Researcher: How does a small helical protein hold a surface that is greasy in one place and charged in the next? Buried oily side chains want close-fitting partners, while charged ones want an opposite charge. The target is a tetratricopeptide repeat protein from an Acidobacteriota bacterium, and the binder is a 63-residue minibinder.

Target sequence: MATKTPEGSESYKQALATFSSAVQLVQEGNFAKAKDKFSEILGSLKDEPVLAERSRMYLAVCEKRLTPVPEVGSTTDDLYYRAVLEANNGNASEAIKLFDQALQQTPNSATVLYARASAWALSANTDAAVNDLRQAIGIEPTLRFQAVNDADFERIREEPGFIDIIEPTPAGT

Starting binder: MKRPLTEEEIASKELAAELINDLDEVYIPVIREAIRTGDYAKGRALLRSLEIDRGNLEKIINS

In silico complex, binder last:
Amino acid sequence: MATKTPEGSESYKQALATFSSAVQLVQEGNFAKAKDKFSEILGSLKDEPVLAERSRMYLAVCEKRLTPVPEVGSTTDDLYYRAVLEANNGNASEAIKLFDQALQQTPNSATVLYARASAWALSANTDAAVNDLRQAIGIEPTLRFQAVNDADFERIREEPGFIDIIEPTPAGT
Amino acid sequence: MKRPLTEEEIASKELAAELINDLDEVYIPVIREAIRTGDYAKGRALLRSLEIDRGNLEKIINS
């Protein structure tokens, strides 16, 4: 150890305090300021491999969050995929916005209509879910069988509008 | 005893849930690589860190 070793300990303690502050900024959604702090930590660290690795991981999260959602005059498939990811992350309102954009490009996509119905059902918006599902099944009738077994529609399973779509008339009588 | 959540509180909980997924995506490959290369001390330290980070975000979600 060198002549005045307590300075190394204070440098590490300062890096930890900056890290904690940056994590709080991440939790608050202030990714730009958090990114700056994690970069500062990485530029000043010596021989602290775990703290450096954590700082790199948080920096990657910040950079992901700071990347704009591309303005995609993109294909319906790109918008659909992004919307499904948002829905799976619990962001139904963002998913529906992206599904809306997909339907602006391809208005009669049974796949997108079905997925938007699922997002509405997960949001407990029965009327919107039923409307989209009816349109999807009108385009692709076999989707009725998928909807019967789809857990995404659990909240509306007993609603009259949903039941009417799923079981209109048994053919085998 | 029931208090309605503000829009800001709802957004904070939604963000916290998203951050858990983000952290898993960045932590898990690094932990697996540390184990694969025999750096078990690094792997254990990062796993503890992930558990702490997830726990803090879960407190936000459940608050």

Modeller: All the structures here are modelled, and "better" or "worse" reflects predicted interface scores, not measured affinity. In the starting model, binder helix 1 lays L19, L23, V26 and V30 against the target's V26, F31, M57, Y58 and V61. Around them, binder E18, D22 and E25 pair with target K64 and R65. On helix 2, binder D53 bridges to target R54 and hydrogen-bonds to target Y58.

Researcher: Take E8R/E14R, both on helix 1, where neither glutamate has a steady target contact. Up, down, or flat?

Modeller: Up, by prediction. R8 hydrogen-bonds to target N88 and forms a salt bridge with D152. R14 bridges to target D77 and D78 and rests against Y81. The likely reason is charge: arginine suits these aspartates where glutamate would repel them. The binder also shifts in the model, so the two mutations can't be ranked. Both carry forward into the new parent.

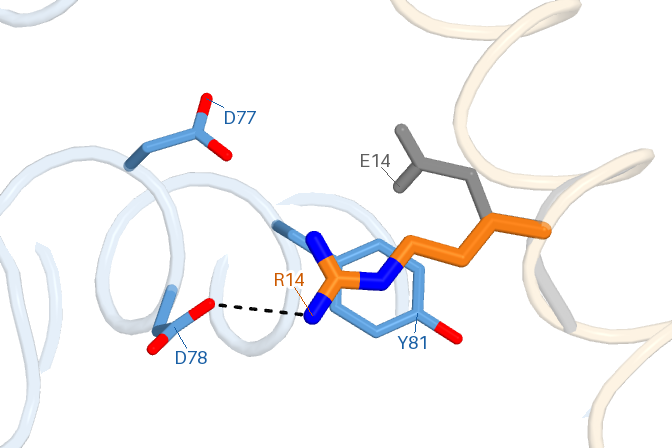
E14R, with the old side chain in gray, the new one in orange and target residues D77, D78 and Y81 in blue. The close-ups each come from a single predicted structure, whose polar contacts are dashed; the text goes by what most predictions agree on, which may be fewer bonds.

Researcher: Which direction does binding move with I52R? I52 is on helix 2 and has no steady target contact.

Modeller: Nowhere; predicted binding stays about flat. R52 comes near the target's R54, a like charge, yet no contact is lost. The contacts don't show what offsets that mild repulsion, if anything does. The parent stays as it was.

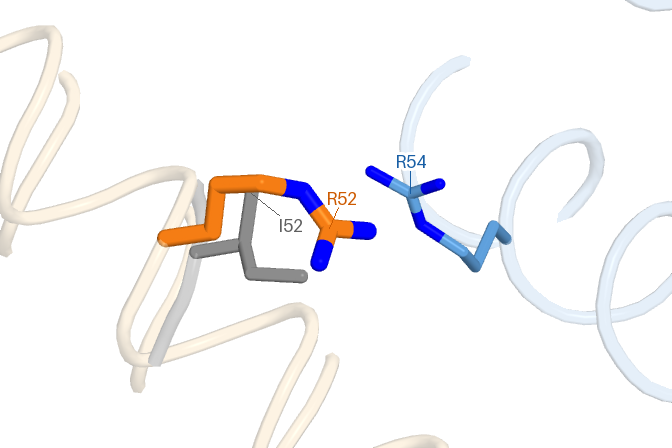
I52R beside target residue R54.

Researcher: Does D53N/I60F make the binder stick better? On helix 2, D53 holds target R54 and Y58, while I60 sits against target Q27.

Modeller: No, it makes predicted binding much worse. N53 keeps Y58 but loses the salt bridge to R54, as expected of a neutral side chain. F60 loses Q27, and binder Y27 drops its hydrogen bond to R54. The blame can't be divided between the two mutations. The parent is unchanged.

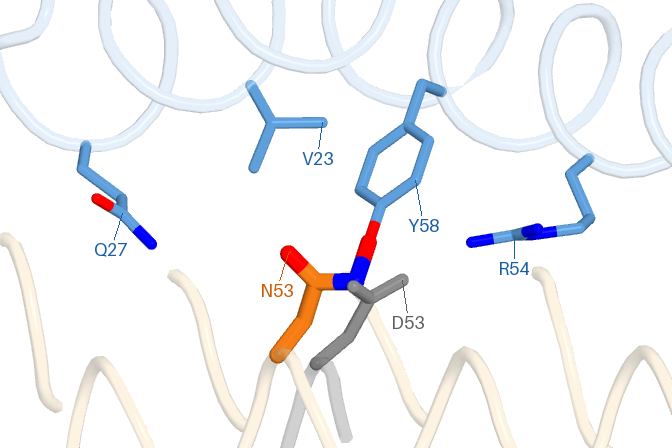
D53N, drawn with target residues V23, Q27, R54 and Y58.

Researcher: Is the A11L/E18F variant more or less avid than the parent? On helix 1, A11 touches target Y81 and V84. E18 bridges to R65 and also hydrogen-bonds to Y81.

Modeller: Less avid, by prediction. L11 gains target Y80, but F18 keeps only its packing against Y81. Phenylalanine carries no charge to offer R65, which may outweigh the extra grease at 11. The parent stays.

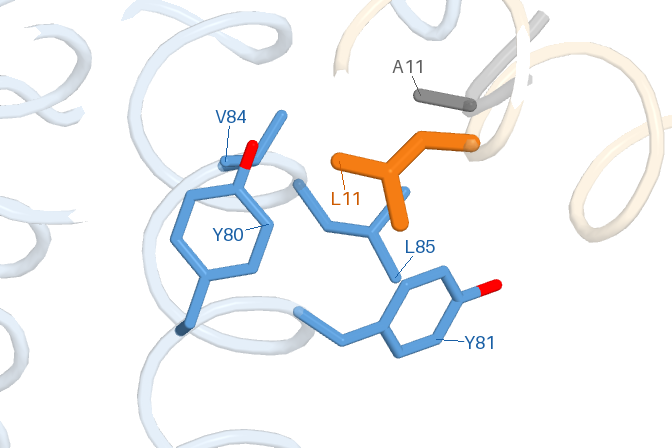
A11L, drawn with target residues Y80, Y81, V84 and L85.

Researcher: In the model, does L57Q tighten or loosen the complex? L57, on helix 2, only grazes target Q27.

Modeller: It tightens the complex, though the contacts don't explain why. Q57 makes just light contact with target Q27 and Y58. Elsewhere, binder V26 gains A60, while A11 loses Y81, Y27 loses its hydrogen bond to R54 and A45 loses V50. L57Q is the only mutation here, so the predicted gain belongs to it. It joins the parent.

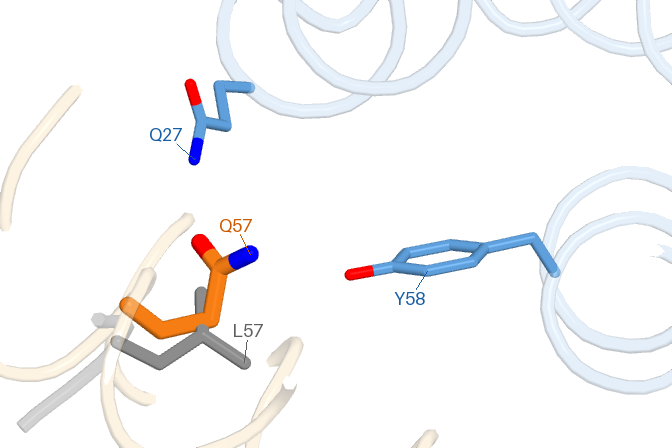
L57Q, drawn with target residues Q27 and Y58.

Researcher: Is S12M/D53A predicted to strengthen or weaken binding? S12, on helix 1, lightly touches target N88; D53 still holds R54 and Y58.

Modeller: Predicted to weaken it. M12 gains only faint contacts with target Q27, E28 and L85. A53 can form neither the salt bridge nor the hydrogen bond, and that loss is a plausible cause. New contacts from binder K42 to E53 and S49 to R54 don't make up for it. The parent stays.

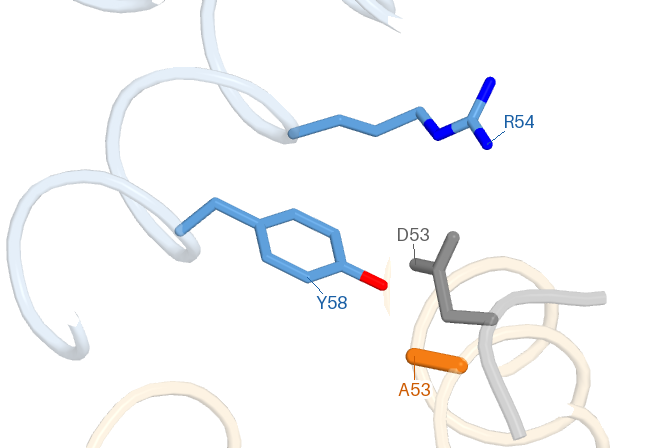
D53A, drawn with target residues R54 and Y58.

Researcher: Up, down, or flat for L15R/K42V? L15, on helix 1, nestles among target F31, Y81 and L85; K42, on helix 2, bridges to target E53.

Modeller: Down, and steeply, in the prediction. R15 swaps that greasy contact for a hydrogen bond to the backbone of target Q27, and V42 has no charge for E53. The binder shifts, and L19 loses F31. A charged side chain probably fits poorly among oily neighbours, but the two mutations aren't separated. The parent stays.

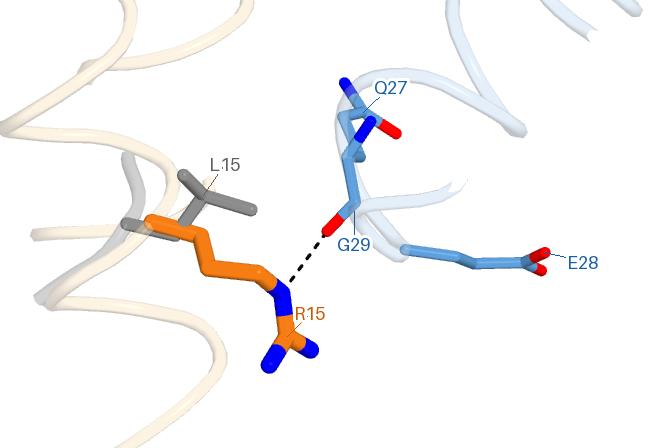
L15R, drawn with target residues Q27, E28 and G29.

Researcher: Which way does binding move with L23M/L46W? L23, on helix 1, meets target Y58; L46, on helix 2, lies against E53.

Modeller: Sharply downward, by prediction. Both new side chains keep their old partners, and M23 even adds M57. The losses are nearby: V26 from V61, V30 from M57 and K42 from E53. Bulky tryptophan may disturb its neighbours, but that is only a guess. The parent stays.

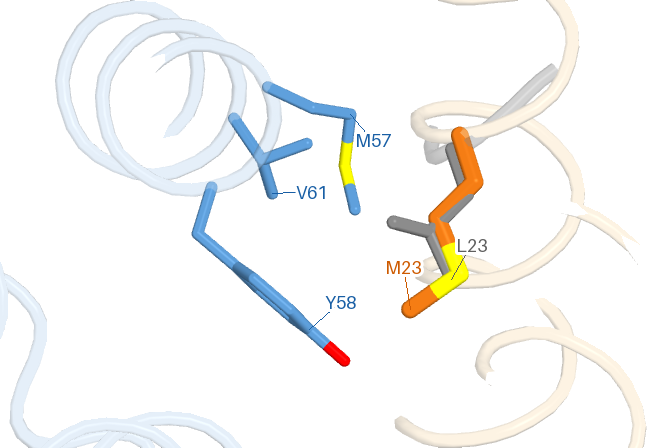
L23M, drawn with target residues M57, Y58 and V61.

Researcher: Does A11P/S49P improve the grip? A11 touches target V84 from helix 1, and S49 touches R54 from helix 2.

Modeller: No, predicted binding gets worse, though the direct contacts survive and P11 adds Y81. Proline is a poor fit within a helix, so strain in the binder itself is a reasonable suspicion. The pose also moves. The parent stays.

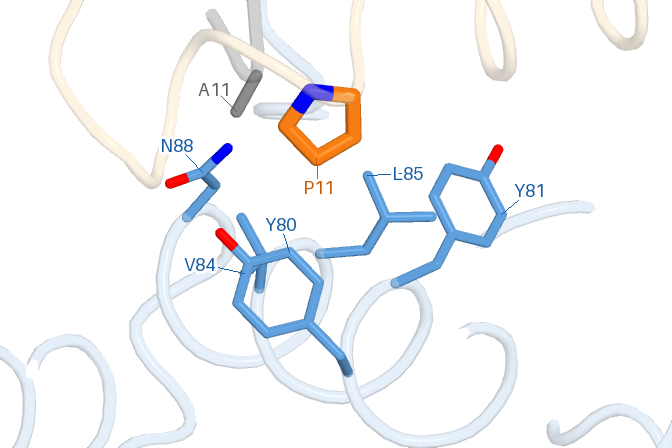
A11P, drawn with target residues Y80, Y81, V84, L85 and N88.

Researcher: Would V26S/L46K bind more or less avidly than the parent? V26, on helix 1, covers target M57, A60 and V61; L46 lies against E53.

Modeller: Far less avidly, by prediction. K46 gains a salt bridge to target E53, but K42 loses its own. S26 keeps only M57. Serine is small and polar, so it probably covers this oily patch poorly. The parent stays.

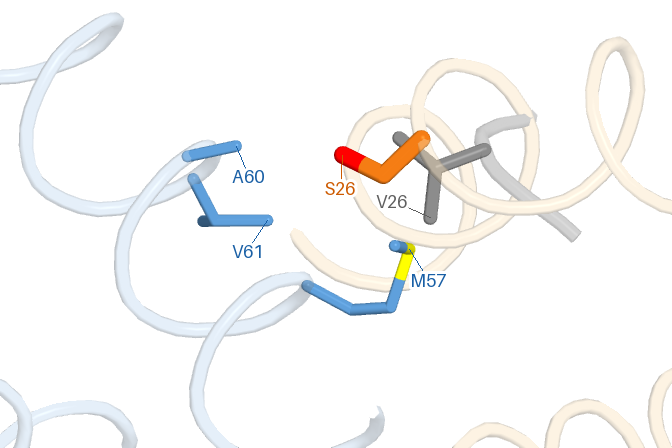
V26S, drawn with target residues M57, A60 and V61.

Researcher: Does R8E/R14E, which puts both glutamates back, tighten or loosen the complex?

Modeller: It loosens it, in the prediction. Neither glutamate keeps a steady target contact, so the links to N88, D152, D78 and Y81 all go. That agrees with the earlier gain from the arginines and with the same charge argument. The pose shifts too, and D53 loses its hydrogen bond to Y58. The parent stays.

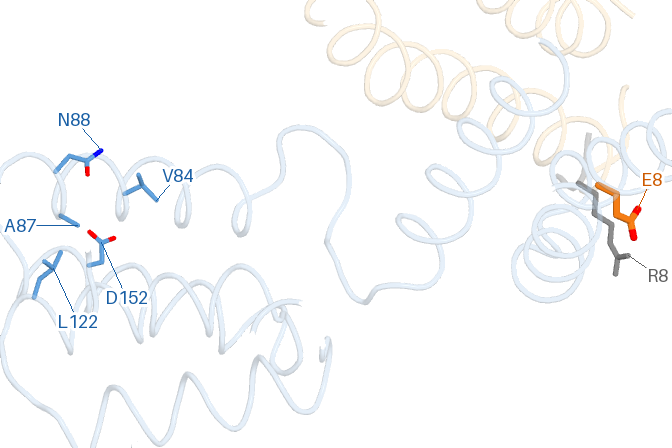
R8E, drawn with target residues V84, A87, N88, L122 and D152.

Researcher: Is R14K/Y27F predicted to strengthen or weaken binding? Both are on helix 1: R14 bridges to target D78 and touches Y81, and Y27 sits against M57.

Modeller: Predicted to weaken it greatly. K14 keeps Y81 but loses D78, despite having the same charge as arginine. F27 keeps M57. Binder V26 also loses A60, and K42 loses E53. These changes don't clearly account for so large a drop. The parent stays.

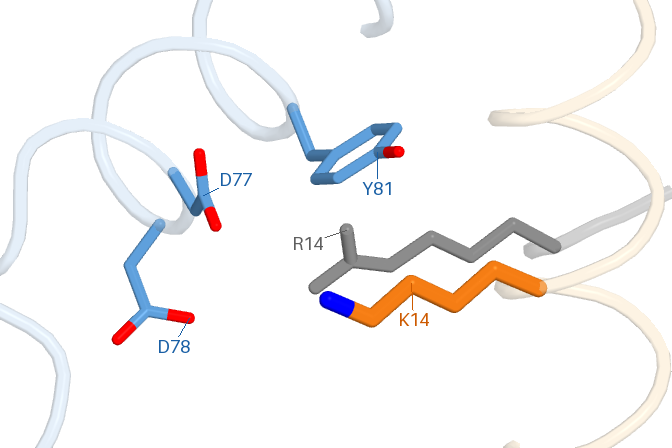
R14K, drawn with target residues D77, D78 and Y81.

Researcher: Up, down, or flat for R8N/L19H? On helix 1, R8 holds target N88 and D152, and L19 fills in against V26 and F31.

Modeller: Down, by a wide margin in the prediction. N8, being neutral, loses D152, and N88 goes as well. H19 finds Y58 but gives up F31. The pose shifts, and salt bridges from D22 to K64 and K42 to E53 disappear. The two causes remain tangled. The parent stays.

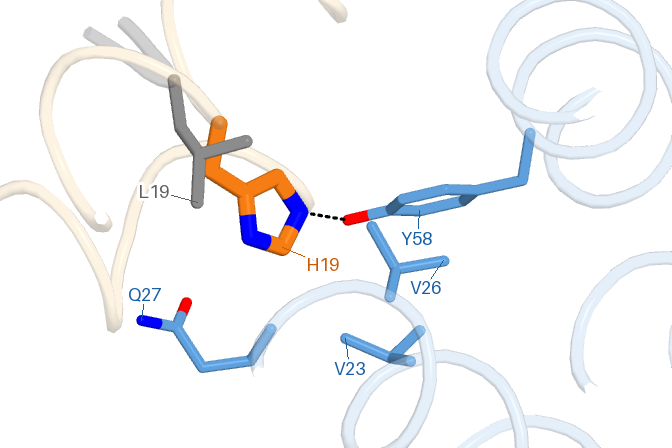
L19H, drawn with target residues V23, V26, Q27 and Y58.

Researcher: Which direction for E7W/E18M? E7, on helix 1, hydrogen-bonds to target Y80; E18 still holds R65 and Y81.

Modeller: Downward, by prediction. W7 reaches target V84 and Y114, but M18 barely meets R65 and loses Y81. An uncharged side chain at 18 again leaves R65 without its partner. This pair can't show whether W7 helps or hurts. The parent stays.

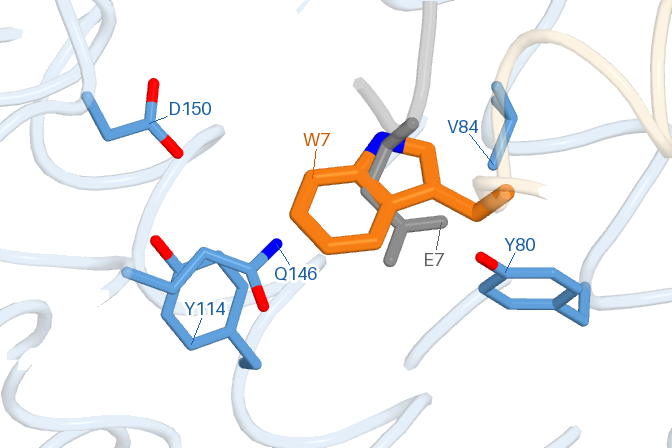
E7W, drawn with target residues Y80, V84, Y114, Q146 and D150.

Researcher: Does E18W alone make the binder stick better?

Modeller: No, it makes predicted binding worse. W18 still lies against target Y81 but loses the hydrogen bond to it and the salt bridge to R65; L15 also loses F31. With no second mutation to share the blame, this is the clearest sign that glutamate's charge matters here. The parent stays.

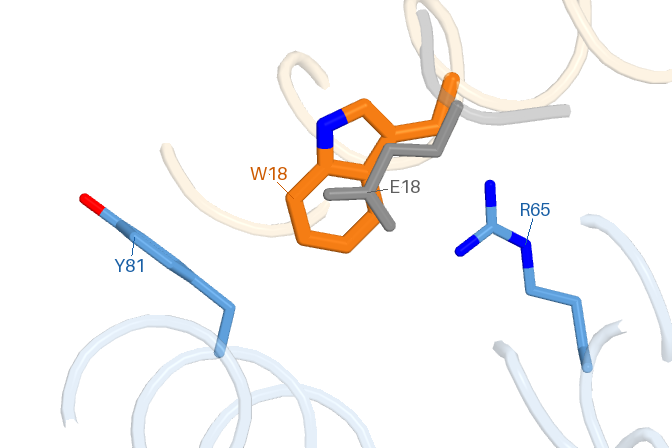
E18W, drawn with target residues R65 and Y81.

Researcher: Is E7H/A45R more or less avid than the parent? E7 hydrogen-bonds to target Y80, and A45, on helix 2, has no steady contact.

Modeller: More avid, by prediction. H7 rests against target V84, Y114 and A115 and hydrogen-bonds to S118. R45 packs against V50 and bridges to E53, replacing K42's lost bridge. Histidine's aromatic, polar ring plausibly suits this mixed spot, but the credit stays shared. Both mutations carry forward.

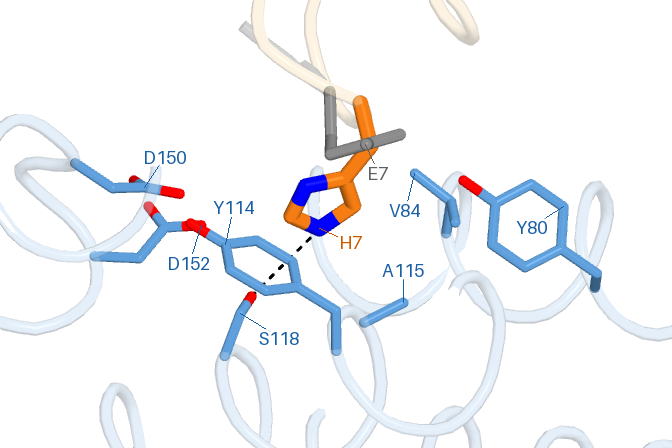
E7H, drawn with target residues Y80, V84, Y114, A115, S118, D150 and D152.

Researcher: Where does that leave the design, and what does this target want?

Modeller: The best design carries E7H/E8R/E14R/A45R/L57Q and is predicted to bind far better than the start.

Final binder: MKRPLTHREIASKRLAAELINDLDEVYIPVIREAIRTGDYAKGRRLLRSLEIDRGNQEKIINS

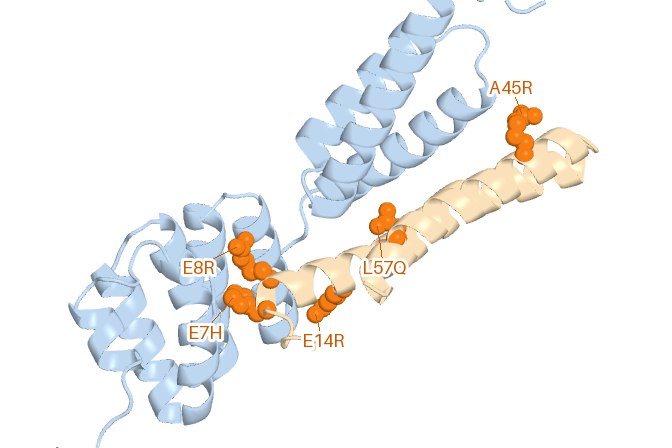
The whole final complex, with the target in pale blue, the binder in pale orange and the side chains that differ from the start as orange spheres.

The predictions favor matching each patch of the target. Along helix 1, keep arginine at 8 and 14, facing target D152 and D77/D78; glutamate at both is worse, and asparagine at 8 or lysine at 14 fares badly in pairs. Keep glutamate at 18 for R65 and Y81: phenylalanine, methionine and tryptophan all accompany losses, and tryptophan does so alone. Keep L15, L19, L23 and V26 greasy over F31, M57, Y58 and V61, though every test there came in a pair.

On helix 2, keep aspartate at 53 for R54 and Y58, and leucine at 46; their replacements also failed only in pairs. Glutamine at 57 helps by itself, for unclear reasons, while arginine at 52 gains nothing. Histidine at 7 and arginine at 45 look favorable together. Avoid proline within the helices, uncharged side chains opposite R65, and polar or charged ones in the greasy core.